Designing a nanobody against valine–tRNA ligase

The target is valine–tRNA ligase from Clavibacter michiganensis, possibly a single domain of it: LVDPRLLALAGRALVGIRRAKTDAKASQKTPVAEAVVSASPEDIRSLELVARDLRAVGRITDLTFTEGDGPAVTRITLAPAEQPEENRA

The starting binder is a nanobody of 113 residues: QVQLVESGGGLVQPGRSLRLSCAASGYTIRYRKMAWYRQAPGKQRELVASISSSGRTDYADSVKGRFTISRDNGKNTVYLQMNSLKPEDTAVYYCNVIYEEYWGQGTQVTVSS

Computed backbone of the complex, before any changes:
């Protein structure tokens, strides 16, 4: 049985990820190499239960939790921009 | 209660190997970036190696090719394999959760003839 607070908490974390991409002027489809999400110890335990879903939806390779105010994205590293390479037959 | 307990240090001759372990309790490392630091007497503490939640590693130049960090999330433990040890590796080695204030008490590594 899923804790209703878990659903709200997961939603806030996801919104934070999306907002961080927008603030970086990146599309929502941009892969994320690392996202650091701060939250209280209690909230982190809850967020860990859905970490795989958060990684999938946010396109995140390394999701890292830290103790602090939140849930909030405190660091984000986007995947390197695709290198421009002209296709030469 | 969060605890990080390092073990595996000791006195060894140059060229030998040691494997350090860091066992965490009261805290799950699976979604944490973990690191080993070291501090020699009179020196600043320095990062030795880090490992991300997905297993991506990074090393200080002074230990590349000789040290290997690894993690076993099922055992809630991080390791540091130290090969080809040199006297300049002598230090107290600390396990740390990056971005957190959680530190262990450290384990002494002494490399001496």
């Amino acid at each position: 049985l899923v804790d209703p607070r878990l659903l709200a908490l997961a939603g806030r974390a996801l919104v934070g990820i999306r907002r961080a991409k927008t603030d970086a002027k990146a599309s929502q489809k941009t892969p994320v190499a690392e996202a650091v999400v701060s939250a209280s110890p209690e909230d982190i335990r809850s967020l860990e239960l859905v970490a795989r879903d958060l990684r999938a939806v946010g396109r995140i390779t390394d999701l890292t939790f830290t103790e602090g105010d939140g849930p909030a994205v405190t660091r984000i590293t986007l995947a390197p921009a695709e290198q421009p390479e002209e296709n030469r037959a | 209660q969060v605890q990080l307990v390092e073990s595996g240090g000791g006195l060894v001759q140059p060229g030998r190997s040691l494997r350090l372990s860091c066992a965490a309790s009261g805290y799950t490392i699976r979604y944490r970036k973990m690191a080993w630091y070291r501090q020699a007497p009179g020196k600043q503490r320095e990062l030795v190696a880090s490992i991300s939640s997905s297993g991506r590693t990074d090393y200080a130049d002074s230990v590349k090719g000789r040290f290997t960090i690894s993690r076993d999330n099922g055992k809630n433990t991080v390791y540091l394999q130290m090969n080809s040890l040199k006297p300049e590796d002598t230090a107290v080695y600390y396990c740390n959760v990056i971005y957190e204030e959680y530190w262990g008490q450290g384990t002494q590594v002494t490399v001496s003839s």

Numbering runs sequentially along each chain, not by antibody convention. All structures and binding outcomes are computed, and none is backed by experiment.

The site spans a target helix bearing Glu48 and Ala51 and strands bearing Glu34, Val36, Asp62 to Glu67, and Arg75. In the binder's CDR1, Tyr31 rests on Glu48, Ala51 and Phe65 and pairs backbones with Phe65, while Arg32 forms a salt bridge with Glu48. In CDR2, Ser52, Ser54 and Arg56 gather around Asp62. In CDR3, Tyr99 lies across the strands, and Glu100 and Tyr102 meet Glu67. Each mutant is built on the best design so far, the baseline.

Carrying R32P, S54V, E100D and Y102D, the binder is predicted to bind far worse than the baseline. No reliable pose emerges, so we reason from the old contacts. Proline cannot replace Arg32's salt bridge to target Glu48, valine lacks Ser54's hydroxyl for target Asp62, and both aspartates would sit near target Glu67.

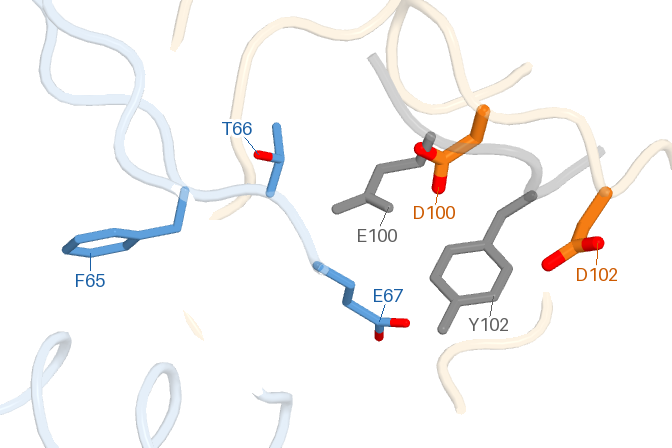
E100D and Y102D overlaid on the baseline pose near Phe65, Thr66 and Glu67, with old side chains gray, new ones orange and target residues blue. Each close-up shows one of several predicted models, with close polar atoms joined by dashes; the text follows the consensus of the predictions, so the two can differ.

In the mutant with T28I and S54E, predicted binding is greatly diminished, and the binder finds no convincing placement. Its Thr28 only brushes the target, whereas Ser54 hydrogen-bonds to target Asp62. Setting one carboxylate against another is the likelier problem.

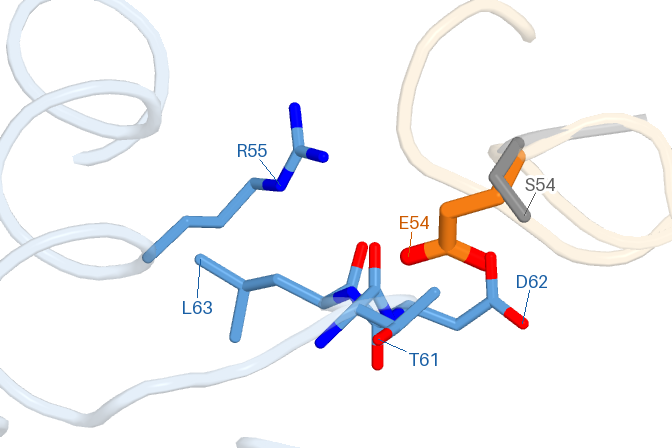
S54E overlaid on the baseline pose near target Arg55, Thr61, Asp62 and Leu63.

Were the binder to take on S53N and Y99W, we would expect weaker binding. Asn53 gains a hydrogen bond to the backbone of target Leu63. Trp99 still covers target Val36, Thr66 and Arg75, but loses tyrosine's packing on Thr64 and hydrogen bond to Glu34, which may outweigh the gain.

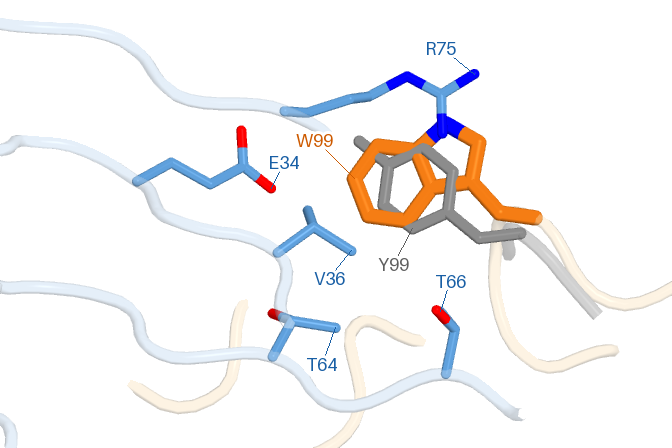
Y99W beside target Glu34, Val36, Thr64, Thr66 and Arg75.

With Y31D and E100D, the binder is heavily impaired in predicted binding and has no dependable pose. Aspartate at 31 removes the ring lying on target Ala51 and Phe65 and brings negative charge toward Glu48. Asp100, meanwhile, retains the like charge near target Glu67.

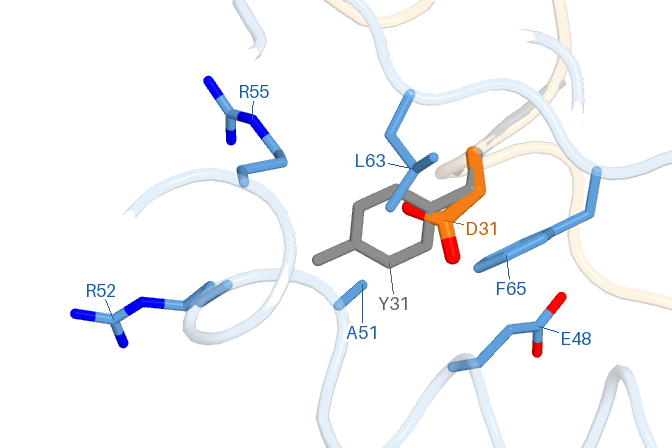
Y31D overlaid on the baseline pose near target Glu48, Ala51 and Phe65.

The next mutant combines Y27G, K33A, S53T and E100M, and computed binding drops sharply. The pose is uncertain, and the old contacts explain little: binder Tyr27, Lys33 and Ser53 only graze the target, though Glu100 does engage Thr66 and Glu67.

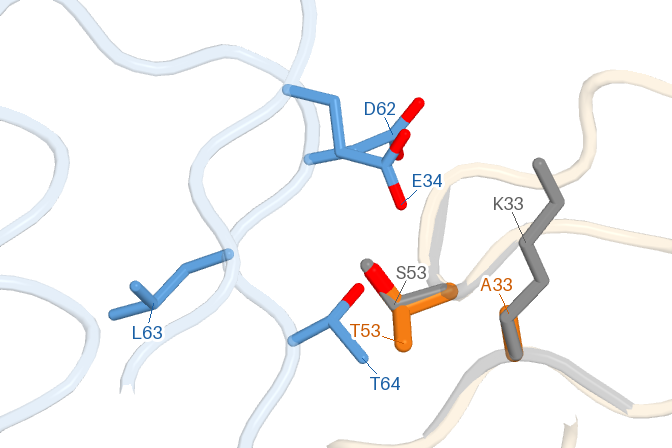
S53T and K33A overlaid on the baseline pose near target Glu34, Asp62 and Thr64.

Were the binder to adopt T28Y, R32M, S52N and S54K, the predicted result would be a large loss of binding, with no settled pose. Methionine cannot form a salt bridge with target Glu48, and both serines that hydrogen-bond to Asp62 are replaced. Lysine complements that aspartate in charge, but may be too long to stand in for serine.

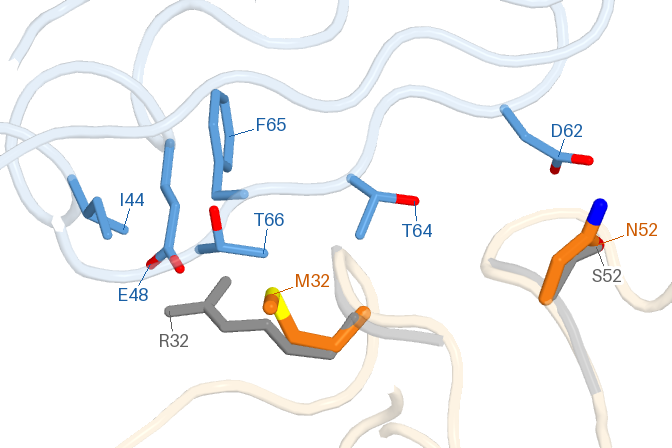
R32M and S52N overlaid on the baseline pose near target Glu48, Asp62 and Phe65.

Carrying S53T, D58N, I98V and E100T, the binder is improved in predicted binding. Thr53 hydrogen-bonds to target Asp62 and the Leu63 backbone and packs against Thr64, all where serine made only glancing contact. Thr100 removes a negative charge near target Glu67, although the hydrogen bonds to that residue from positions 100 and 102 disappear. Val98 skims target Thr66, and Asn58 makes no lasting contact. Better packing and less repulsion are both plausible causes. All four substitutions enter the baseline.

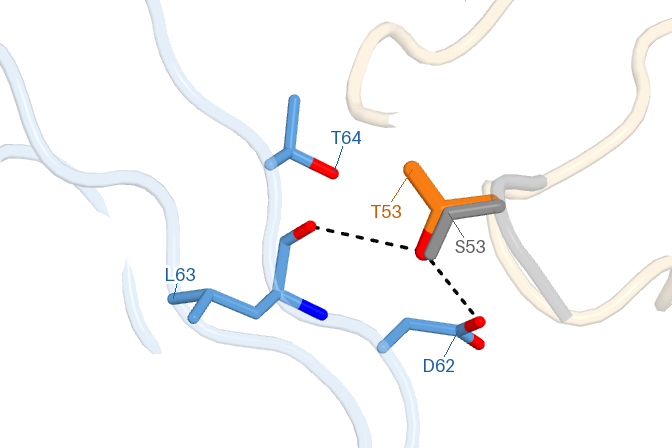
S53T beside target Asp62, Leu63 and Thr64.

In the mutant with R32L, T53E, R56K and Y99H, modelled binding is much diminished and no pose is trustworthy. Binder Arg32, which in this baseline pairs with both Glu48 and Glu67, loses its charge, and Glu53 would confront target Asp62. Lys56 stays positive but may miss arginine's bonds to target Asp62 and the Ala33 backbone, while His99 offers a smaller ring.

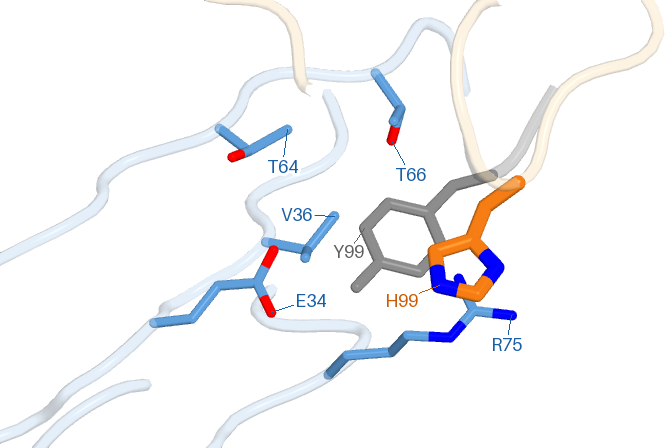
Y99H overlaid on the baseline pose near target Glu34, Val36 and Arg75.

Were the binder to take on T53S and V98T, predicted binding would weaken. Ser53 keeps the bond to the target's Leu63 backbone but loses the Asp62 bond and Thr64 packing, and Thr98 has no stable contact. This suggests that threonine's methyl group both packs and orients the hydroxyl, though the change at 98 may contribute.

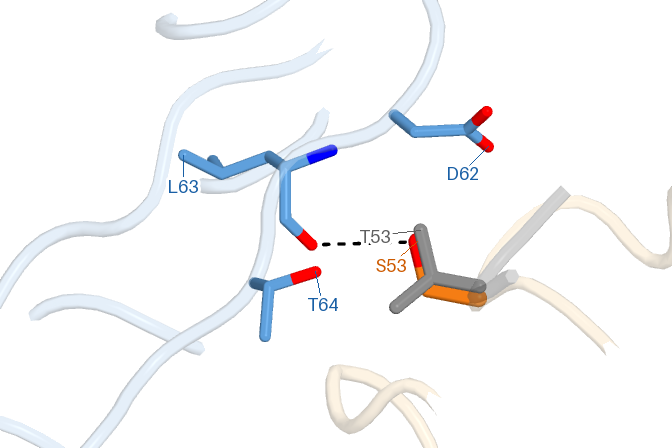
T53S beside target Asp62, Leu63 and Thr64.

With Y31D, R56Y, V98L and Y99I, the binder is severely impaired in computed binding and cannot be placed reliably. It gives up the tyrosines lying on target Phe65 and Val36, along with Arg56's salt bridge to Asp62. Any of these losses could matter.

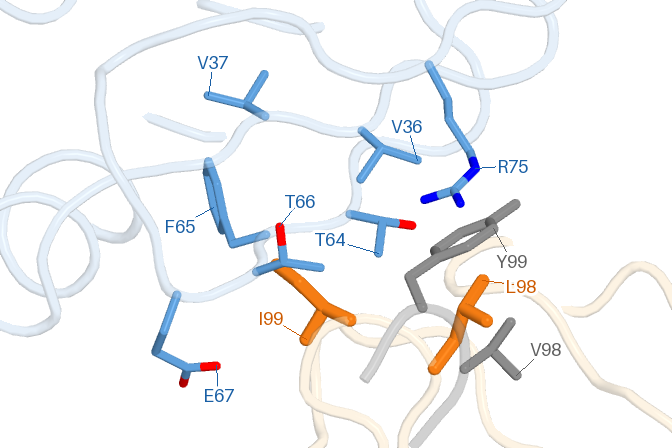
Y99I and V98L overlaid on the baseline pose near target Val36, Thr66 and Arg75.

For the mutant with K33G and T53I, predicted binding falls steeply, leaving no clear pose. In this baseline, binder Lys33 forms a salt bridge with target Glu34, which glycine cannot do. Isoleucine is branched like threonine but has no hydroxyl to offer target Asp62 or Leu63.

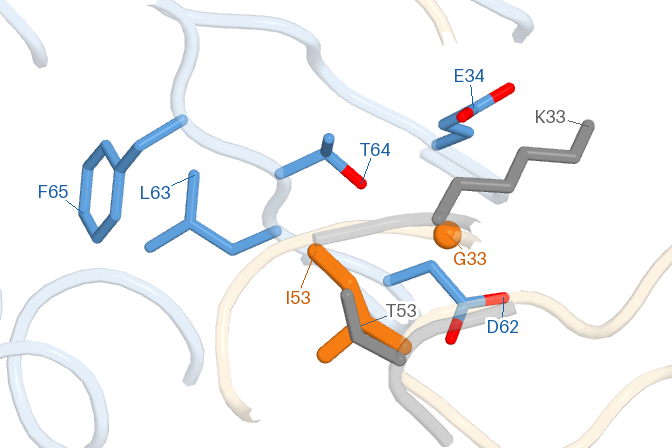
T53I and K33G overlaid on the baseline pose near target Glu34, Asp62 and Leu63.

Were the binder to adopt T28S and Y102K, we would expect an improvement in binding. Position 28 makes no persistent contact before or after. Lys102 forms a salt bridge with target Glu67, where the baseline's tyrosine has no steady partner, so charge pairing is the likely explanation. Both substitutions join the baseline.

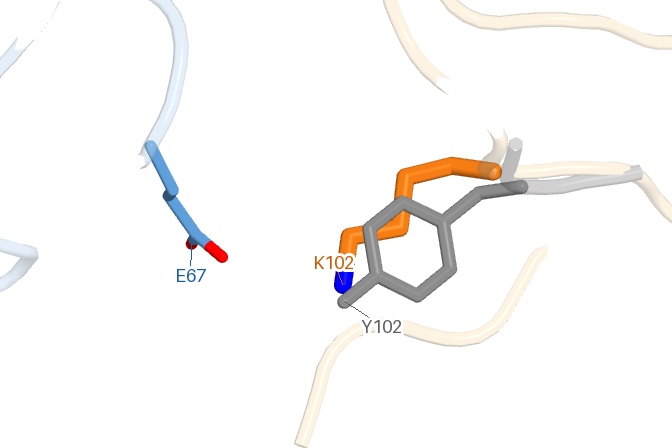
Y102K beside target Glu67.

Carrying Y27S, S52L, R56E and Y99D, the binder is predicted to bind far worse, with its pose unresolved. Leu52 has no hydroxyl for target Asp62, and Glu56 brings like charge toward it. Asp99 would place an acid beside target Glu34 and remove the ring from Val36 and Arg75.

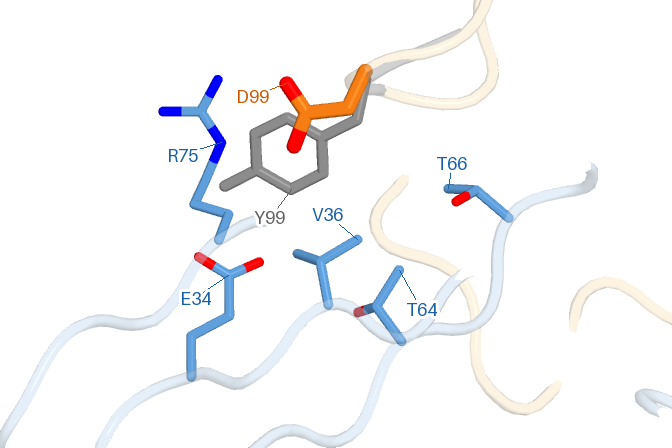
Y99D overlaid on the baseline pose near target Glu34, Val36 and Arg75.

In the mutant with R32Y and S54H, computed binding is greatly diminished and no credible pose appears. Tyrosine forfeits the salt bridge to target Glu48. Histidine can hydrogen-bond, but its ring may not fit where serine meets target Asp62.

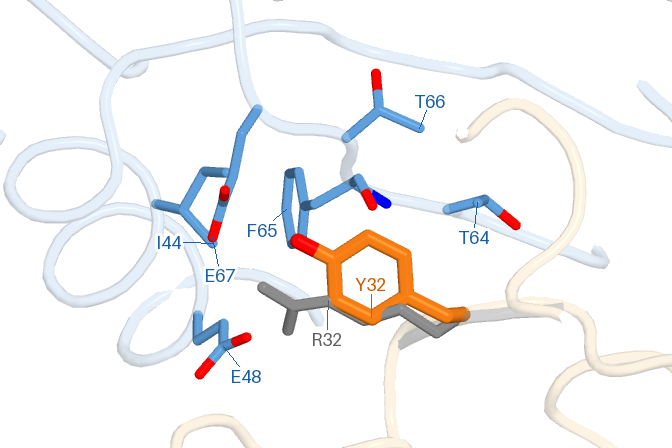
R32Y overlaid on the baseline pose near target Ile44, Glu48 and Phe65.

Were the binder to take on R32S and K33R, the prediction is a major loss of binding, without a firm pose. Serine gives up the ionic link to target Glu48. Arg33 could in principle still pair with target Glu34, but keeping a positive charge there is not enough in this combination.

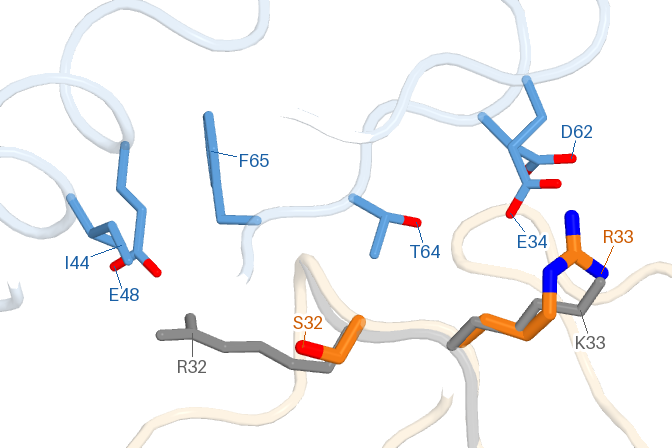
R32S and K33R overlaid on the baseline pose near target Glu34 and Glu48.

With R56Y and Y99L, the binder is strongly impaired in predicted binding. Leu99 keeps contact with target Val36 but loses Glu34 and Arg75. Tyr56 makes no lasting contact, and binder Thr53 regains a bond to the Leu63 backbone. Since Arg56 only brushes the target in this baseline, losing Tyr99's ring and hydroxyl seems the larger cost.

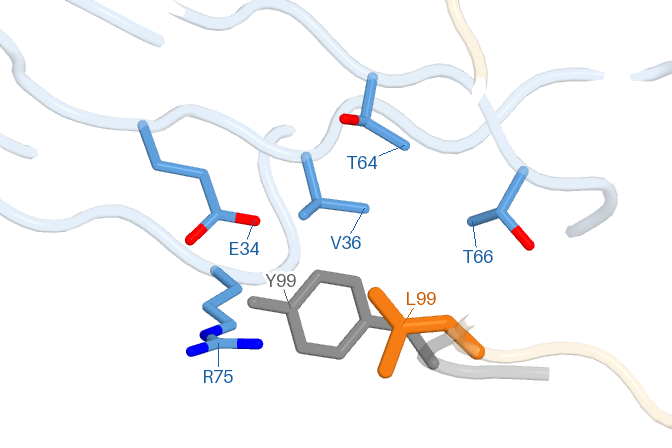
Y99L beside target Glu34, Val36 and Arg75.

For the mutant with S54L and R56I, modelled binding is much reduced. Leu54 packs on target Arg55 and Thr61 instead of bonding to Asp62, and Ile56 merely grazes Thr61. Binder Ser52 also loses its bond to Asp62, suggesting that these polar contacts support one another. New packing of binder Tyr27 on target Glu67 does not compensate.

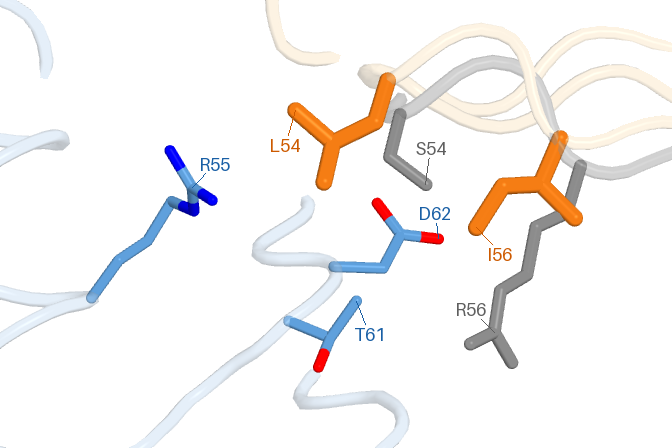
S54L and R56I beside target Arg55, Thr61 and Asp62.

The best design carries T28S, S53T, D58N, I98V, E100T and Y102K: QVQLVESGGGLVQPGRSLRLSCAASGYSIRYRKMAWYRQAPGKQRELVASISTSGRTNYADSVKGRFTISRDNGKNTVYLQMNSLKPEDTAVYYCNVVYTEKWGQGTQVTVSS

It is predicted to bind far better than the starting nanobody, with moderate confidence in its interface.

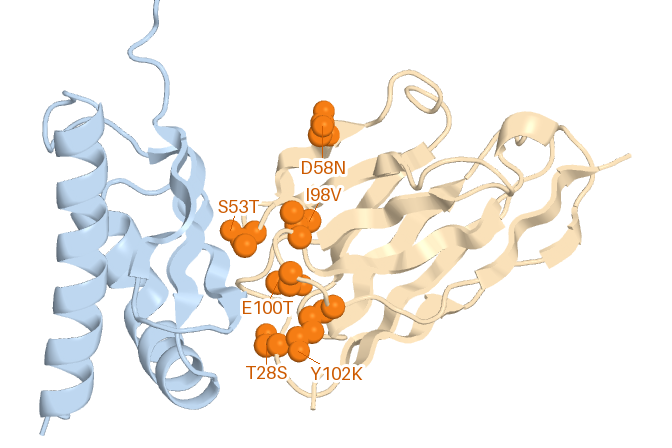
The final complex, with the target pale blue, the binder pale orange and side chains that differ from the start as orange spheres.

What does this target want? Every mutant changes several residues, so each position's role is an inference. The predictions favor positive charges facing its glutamates: binder Arg32 for Glu48, Lys33 for Glu34 and Lys102 for Glu67. Around target Asp62, they favor the small hydroxyl side chains of Ser52, Thr53 and Ser54. They also favor two binder tyrosines, Tyr31 against Glu48, Ala51 and Phe65, and Tyr99 lying on Val36 and Arg75 while hydrogen-bonding to Glu34. At binder position 100, a neutral threonine packs on Thr66. Arg56 is best kept despite its slight final contact, since every mutant replacing it is predicted to bind worse. The predictions argue against adding acids near the target's carboxylates, putting bulky or hydrophobic residues at binder positions 52 to 54, and giving up Arg32 or either of those tyrosines.